# Nanobody variants against an ABM domain-containing protein from Ceratobasidiaceae

Target sequence: MSNRYIVYITLTPKSSELLEDVRQVMLNTREMFLGLQGSISHDVGVTDGKVHVIETYESAADAERFEKIPEHDEMIQKLLPIVTPDIAVVKLSTVGASR

Starting nanobody, numbered sequentially along the chain: QVQLVESGGGLVQPGGSLRLSCVASGFGDDWLMMNWFRQAPGKEREFVAGVYGRGGIGYYADSVKGRFTVSRDDAKNTVYLQMNSLKPEDTGVYYCKRNDENGGGSLWGQGTQVTVSS

In silico complex, binder last:
């Protein structure tokens, strides 16, 4: 199996009252994400008052392509009013495919 | 070695303009977010403005909206902060900030001083 490419995002709501709104933006994005060529999975979780999103792609080029489409900009515009501006992003390639 | 270097600060009169630069060295041009913060004497650092994505989506603190504009030049790995209609309360050290790509931590520049006084 080929190596995969992961983009891990941590979103901090501007207040605790906005946590559910942030989670819903990411959940509402999932259907669009899973329709993209080269998307594998889109996992959303909550811990410590933050929303964590794991995007798994077949390749880095697939992730780069998603970052360039208008739907991505639309998602970001929905997030910026409700999250702090220190959005954390970690990008990595897996070492040896597990599946 | 990865670095952020701010420049373009100076002394200006109220109503004046300055353009700050933040040059990212040691990175590729594949970075998604760069934020500007400022720190006035005796205060905490506060968010000013940022730019997101290759499309250069700008977002701003309410106190600077309409007066400041962010932009990016990917060929130069540089983010700009155009500051117009400057006020004395804009005085401070301006920092650019980026999250570390592999650690989720923060990378800050050393800052550039902006002083607005008559």
């Amino acid at each position: 199996m080929s190596n995969r490419y992961i983009v891990y995002i941590t979103l901090t709501p501007k207040s605790s009252e906005l946590l559910e709104d942030v989670r819903q933006v990411m959940l509402n994005t999932r259907e669009m994400f899973l329709g993209l060529q080269g998307s594998i999975s889109h996992d959303v979780g909550v811990t410590d008052g933050k929303v964590h999103v794991i995007e798994t792609y077949e390749s880095a080029a697939d992730a780069e392509r998603f970052e360039k489409i208008p739907e991505h900009d639309e998602m970001i515009q929905k997030l910026l009013p409700i999250v702090t501006p220190d959005i954390a992003v970690v990008k990595l390639s897996t070492v040896g495919a597990s599946r | 070695q990865v670095q952020l270097v701010e420049s373009g600060g100076g002394l200006v009169q109220p109503g004046g303009s300055l353009r700050l630069s933040c040059v990212a060295s040691g990175f590729g041009d594949d970075w998604l977010m760069m934020n500007w913060f400022r720190q006035a004497p005796g205060k905490e650092r506060e968010f000013v403005a940022g730019v997101y994505g290759r499309g250069g989506i700008g977002y701003y603190a309410d106190s600077v909206k309409g007066r400041f504009t962010v932009s990016r030049d990917d060929a130069k790995n540089t983010v700009y902060l155009q500051m117009n209609s400057l006020k004395p309360e804009d005085t401070g050290v301006y920092y650019c900030k980026r999250n570390d790509e592999n650690g989720g931590g923060s990378l800050w520049g050393q800052g550039t001083q902006v002083t607005v006084s008559s």

All structures and outcomes here are computed predictions, and none has been tested experimentally.

## CDR3 and CDR2 along the target's strand and helices

The first variant combines N to Q at position 99 with E to Y at position 101, both in CDR3. N99 hydrogen-bonds to the backbone of target I87, while E101 only grazes target V89 and K91. Given these replacements, the model expects improved binding, and the variant becomes the parent. Q99 keeps the backbone bond, and Y101 lies against V89 and K91. Binder D100 gains a backbone hydrogen bond with target V89, and binder Y52 a hydrogen bond to target H72. The ring may help seat CDR3 along the strand, although this variant does not separate the two replacements.

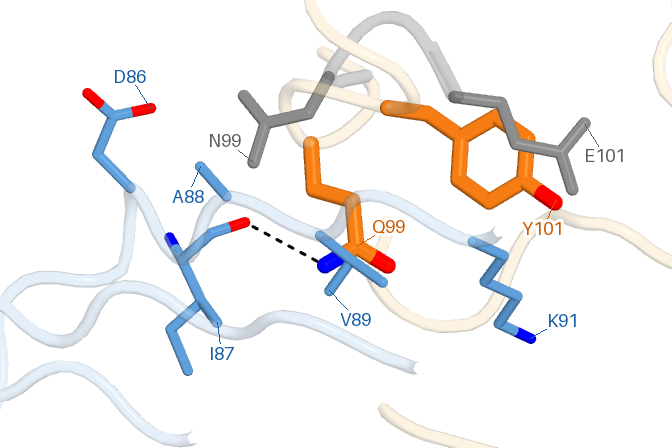
N to Q at position 99 and E to Y at position 101 near target I87, V89 and K91, with old side chains gray, new ones orange and target residues blue. These views use one predicted model apiece and draw its polar contacts as dashes; the text counts only contacts that most of the models share.

In CDR2, Y to W at position 59 enlarges a ring that rests on target L80. Predicted binding trails that of the parent, which is kept. W59 reaches target V83, T84, P85 and I87 as well as L80, but binder Y52 loses its bond to target H72, and binder D100 and N102 lose their backbone bonds with target V89. The larger ring may shift the nanobody enough to disturb bonds elsewhere.

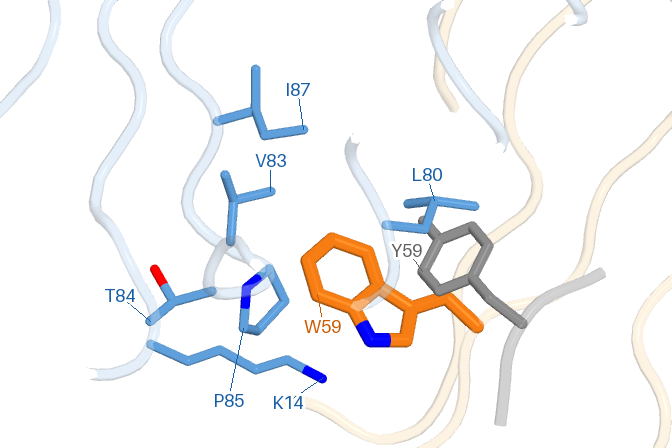
Y to W at position 59, with target L80, V83, T84, P85 and I87.

Y to Q at position 52, also in CDR2, replaces a residue that hydrogen-bonds to target H72 and sits against H72 and I76. As a result, much of the predicted affinity is lost, and the parent stays. The model cannot place this variant reliably. Glutamine can form hydrogen bonds, but probably cannot reproduce the fit of the tyrosine ring against the helix.

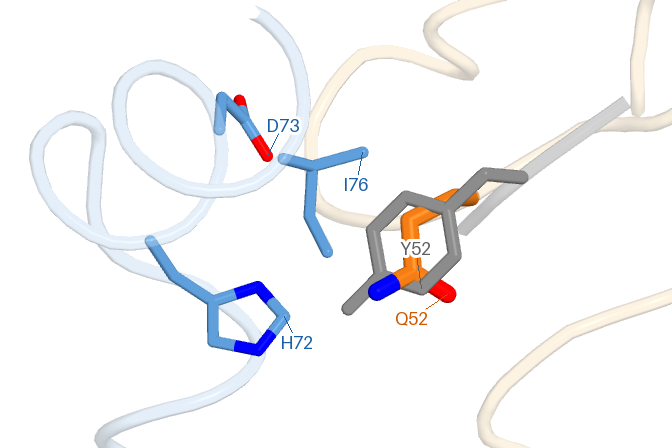
Y to Q at position 52, with target H72, D73 and I76.

S to R at position 106 alters a CDR3 residue that hydrogen-bonds to target D86. Under this replacement, the modelled interface becomes weaker, so it is not carried forward. R106 makes no lasting contact, and the backbone bonds from binder D100 and N102 to target V89 disappear. Although its charge complements D86, arginine may be too long to take over the serine's short-range bond.

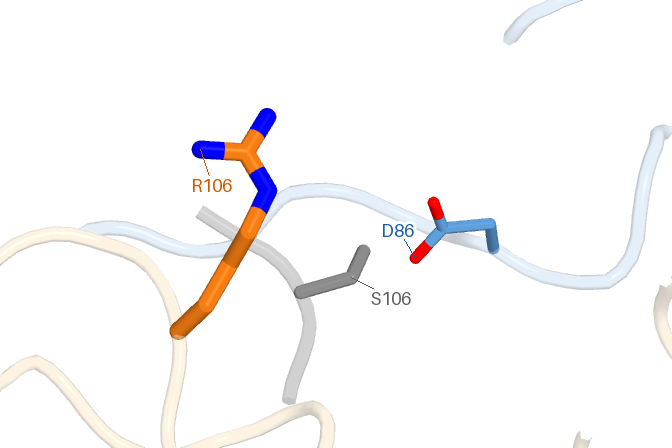
S to R at position 106, with target D86.

The next variant has N to D at position 102. Binder N102 pairs backbone to backbone with target V89 and also hydrogen-bonds to the backbone of target K91. Should the binder carry this replacement, its affinity is predicted to fall, and the parent is retained. No dependable arrangement of the complex emerges. Aspartate lacks the amide's hydrogen-bond donor and adds a charge, which may matter while this residue lies close to the target backbone.

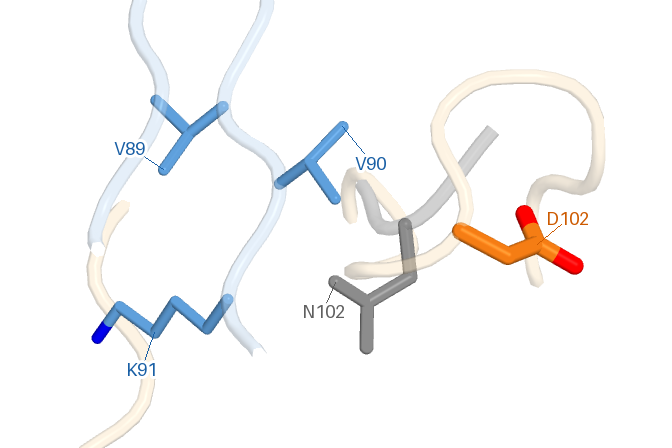
N to D at position 102, with target V89, V90 and K91.

L to M at position 32, I to D at position 57 and Y to N at position 101 come together. In the parent, L32 contacts target E67, I57 contacts target D73 and Q77, and Y101 covers target V89 and K91. This variant's predicted binding falls far short of the parent's, and it is set aside. Its position on the target is uncertain. An acid beside D73 and the loss of the ring at 101 are both plausible causes, but neither is isolated.

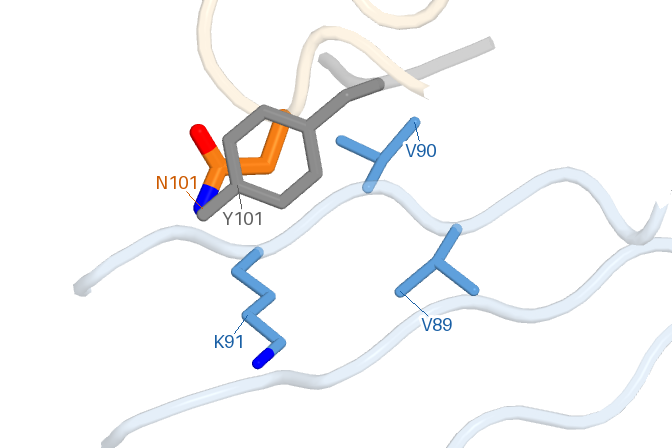
Y to N at position 101, with target V89, V90 and K91.

## CDR1 and the loop glycines

M to F at position 33 changes a CDR1 residue lying against target I87. Given this replacement, the model expects better binding, and the variant becomes the parent. F33 stays on I87, and binder Y101 gains a backbone hydrogen bond with target K91. Meanwhile, binder Y52 no longer packs against target H72, binder Q99 loses its bond to target I87, and binder D100 its bond to target V89. A rigid ring may suit the hydrophobic surface at I87 better than flexible methionine, though the mixed contact changes do not settle the reason.

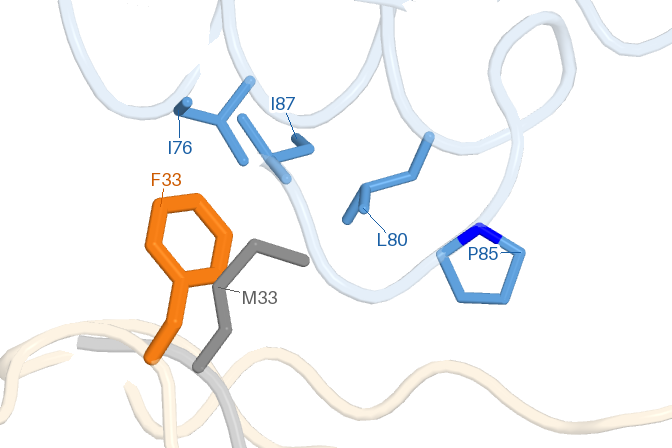
M to F at position 33, with target I76, L80, P85 and I87.

G to R at position 105 adds a side chain to a CDR3 residue with no lasting target contact. Computed binding trails that of the parent, which remains in place. R105 does not engage the target either, so the contacts leave the result unexplained.

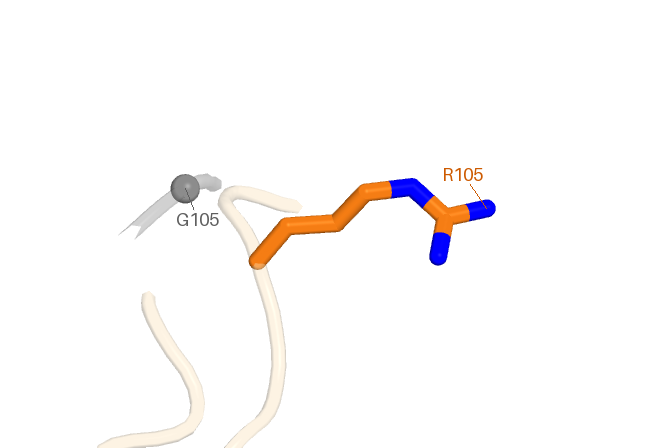
G to R at position 105, with no target residue close enough to draw.

G to S at position 28 concerns a CDR1 residue that likewise makes no persistent contact. With this replacement, predicted affinity is gained, and the variant becomes the parent. S28 also stays clear of the target. Serine might restrain the loop, but the contacts offer no explanation.

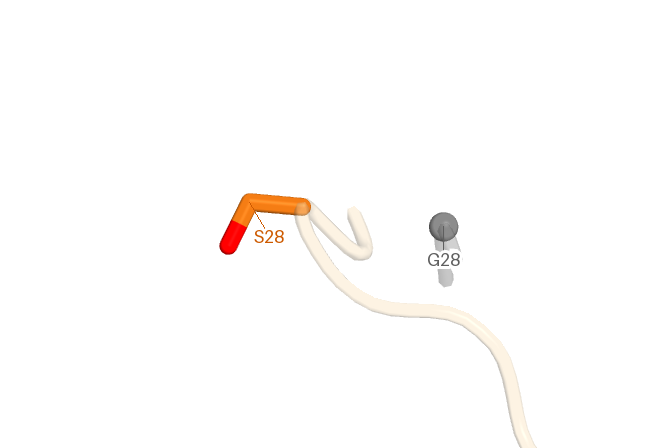
G to S at position 28, with the old binder laid onto the new pose and no target residue close enough to draw.

Another variant joins S to T at position 28, Y to E at position 101 and G to R at position 104. S28 is clear of the target, Y101 lies on target V89 and K91 with a backbone bond to K91, and G104 brushes target V90. Under these replacements, the modelled interface becomes much weaker, and the parent is kept. None of the new residues holds a contact, although binder R54 now touches target K68. Losing the tyrosine's grip on the strand probably contributes, but the other replacements may share responsibility.

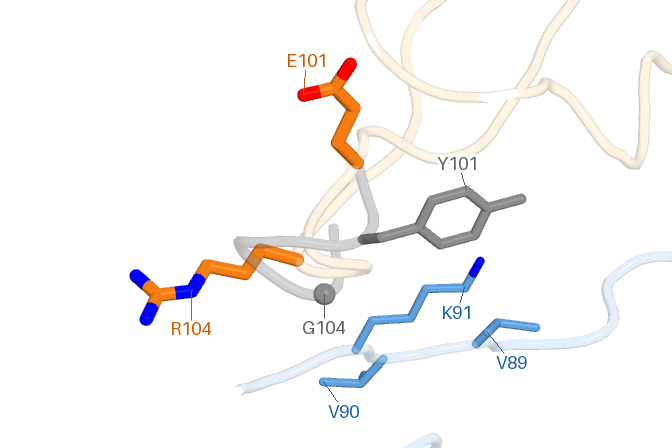
Y to E at position 101 and G to R at position 104, with target V89, V90 and K91.

G to R at position 53, G to L at position 103 and G to R at position 105 replace glycines in CDR2 and CDR3 that have no stable target contact. Should the binder carry all three, its affinity is predicted to rise, and this variant becomes the parent. The new side chains do not engage the target. However, binder F33 reaches target I76, and binder Y52 packs against target H72 again and hydrogen-bonds to target D73, while binder I57 leaves D73. The effect is probably indirect, through loop shape. R105 was unfavorable alone in an earlier parent, and no single replacement can be credited here.

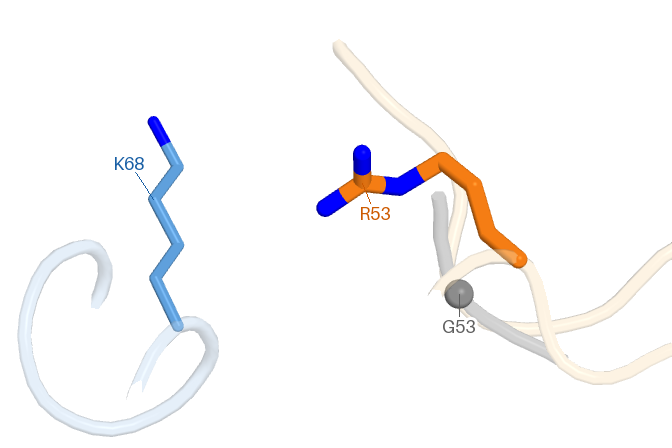
G to R at position 53, with target K68.

## The helix-facing residues and the CDR3 strand contacts

R to M at position 54 is paired with Y to H at position 59 in CDR2. R54 lies against target K68 and D73, hydrogen-bonding to the K68 backbone and forming a salt bridge with D73. Y59 rests on target L80 and P85. This variant's predicted binding greatly underperforms the parent's, and it is dropped. M54 only skims target E67, K68 and D73, and H59 keeps L80 but not P85, though binder F33 gains contact with L80. Methionine cannot supply arginine's charge or hydrogen bonds, a likely cost that cannot be separated from that of the smaller ring at 59.

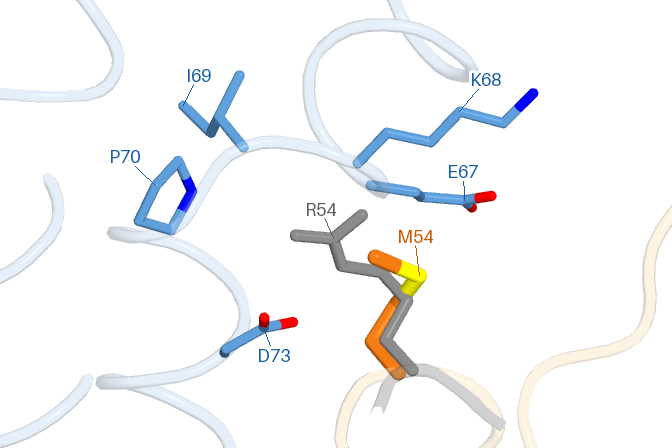
R to M at position 54, with target E67, K68 and D73.

S to G at position 28, Q to N at position 99 and Y to E at position 101 restore starting residues. S28 has no target contact, Q99 bonds to the backbone of target I87 and V89 and lies against A88, and Y101 holds target V89 and K91. Given these replacements, the model expects diminished binding, so the parent stands. N99 only grazes I87, A88 and V89. E101 keeps the backbone bond to K91 and adds a salt bridge with it, but no longer covers V89. Shorter reach at 99 and less nonpolar contact at 101 may both matter.

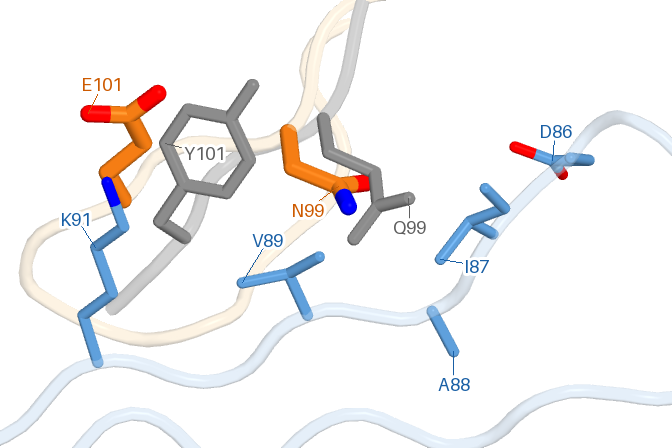
Q to N at position 99 and Y to E at position 101, with target I87, A88, V89 and K91.

Y to E at position 101 is then made alone, removing the ring from target V89 and K91. Predicted binding trails that of the parent, which keeps its tyrosine. E101 forms a salt bridge with K91, but the packing and backbone bond are gone, and binder Y52 stops packing against target H72. A probably solvent-exposed charge pair seems a poor exchange for a ring that covers valine and the nonpolar stem of lysine.

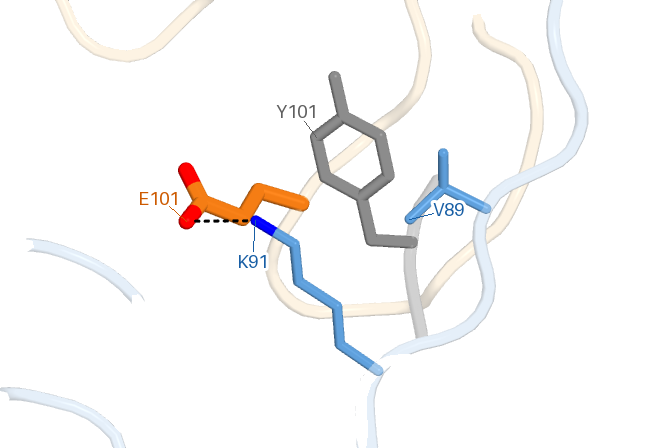
Y to E at position 101, with target V89 and K91.

L to R at position 32 accompanies Q to L at position 99. L32 touches target E67, and Q99 bonds to the backbone of target I87 and V89. As a result of the pair, predicted affinity drops sharply, and the parent is unchanged. The model finds no trustworthy placement. Leucine cannot make glutamine's side-chain hydrogen bonds, and arginine may fit poorly at 32 despite the nearby acid, but their effects are not resolved.

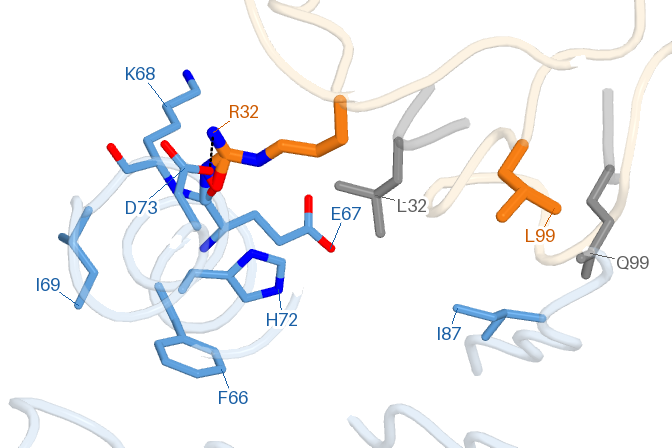
L to R at position 32 and Q to L at position 99, with target E67, K68 and I87.

F to L at position 33 and Y to G at position 101 remove the ring on target I76 and I87 and the ring on target V89 and K91. Under these replacements, the interface is expected to become far weaker, and neither is kept. The complex is not modelled with confidence. Nonpolar contact is probably lost at both sites, in unknown proportions.

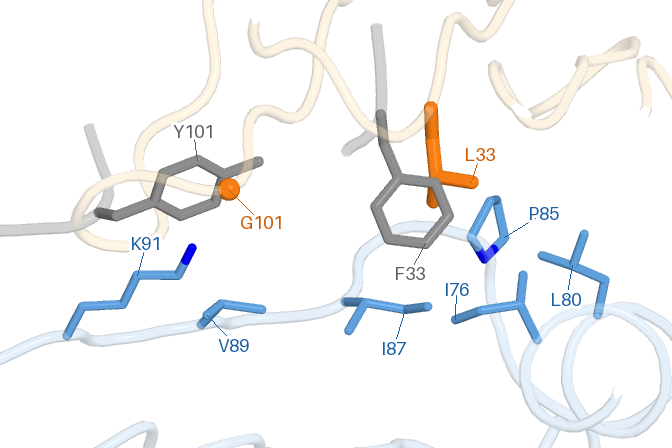
F to L at position 33 and Y to G at position 101, with target I76, I87, V89 and K91.

N to D at position 102 is revisited in the current parent, where N102 only brushes target K91. Should the binder carry it, predicted affinity holds about steady, and the parent is retained. D102 has no lasting contact. The contrast with the earlier loss suggests that this replacement matters when residue 102 is bonded to the target backbone, and little otherwise.

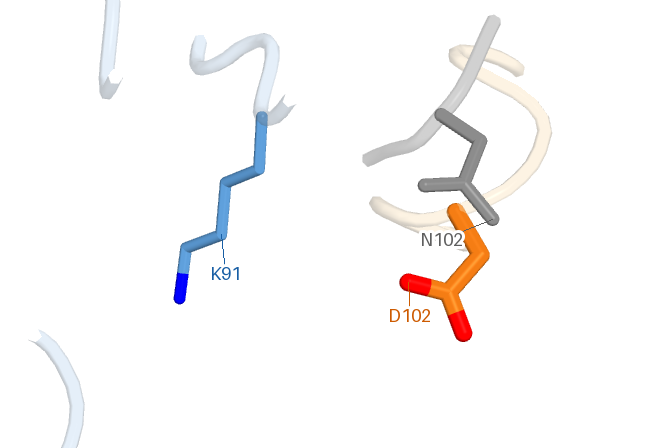
N to D at position 102, with target K91.

L to R at position 32, Y to W at position 52 and Y to F at position 101 are combined. L32 touches target E67, Y52 hydrogen-bonds to target H72 and D73 while lying against them and I76, and Y101 holds target V89 and K91. This variant's predicted binding is far below the parent's, and it is not carried forward. No reliable binding arrangement is found. Tryptophan is bulkier and lacks the tyrosine hydroxyl, which may spoil the fit at 52. However, R32 also appeared in another strongly disfavored variant, and F101 is never tested alone.

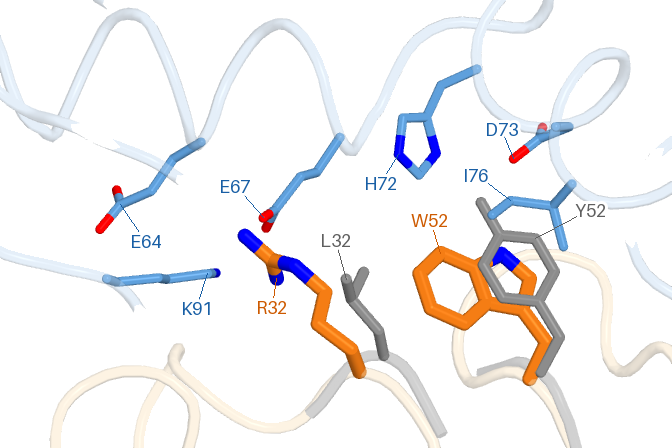
Y to W at position 52 and L to R at position 32, with the variant laid onto the earlier design's pose beside target E67, H72, D73 and I76.

## The interface as a whole

The best design overall is the last parent, which differs from the start by S28, F33, R53, Q99, Y101, L103 and R105. It is predicted to bind far better than the starting nanobody, with moderate confidence in the modelled interface.

Final sequence: QVQLVESGGGLVQPGGSLRLSCVASGFSDDWLFMNWFRQAPGKEREFVAGVYRRGGIGYYADSVKGRFTVSRDDAKNTVYLQMNSLKPEDTGVYYCKRQDYNLGRSLWGQGTQVTVSS

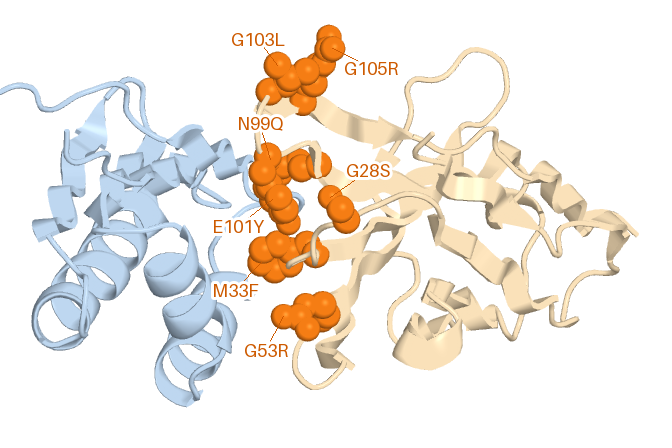
The whole final complex, with the target pale blue, the binder pale orange and side chains that differ from the start as orange spheres.

Along target residues 87 to 91, the predictions favor a binder that hydrogen-bonds to the backbone and covers the side chains, here through Q99 and Y101. Tyrosine at 101 is preferred to glutamate even when glutamate pairs with target K91. On the helical side, they favor phenylalanine at 33 against target I76 and I87, and tyrosine at 52 for both packing and hydrogen bonds to target H72 and D73. They also favor keeping tyrosine at 59 over target L80 and P85, and arginine at 54 beside target D73, although the arginine was never changed alone. Binder N35, F37 and K97 meet target D86, and binder F47 meets target P85, but these positions were not varied.

The predictions disfavor glutamine at 52, tryptophan at 59, arginine at 106, and aspartate at 102 when that residue is bonded to the strand. Arginine at 32 is suspect, on the evidence of combined replacements only. Replacing loop glycines that lie clear of the target can improve predicted binding, but the effect appears indirect and depends on the surrounding sequence.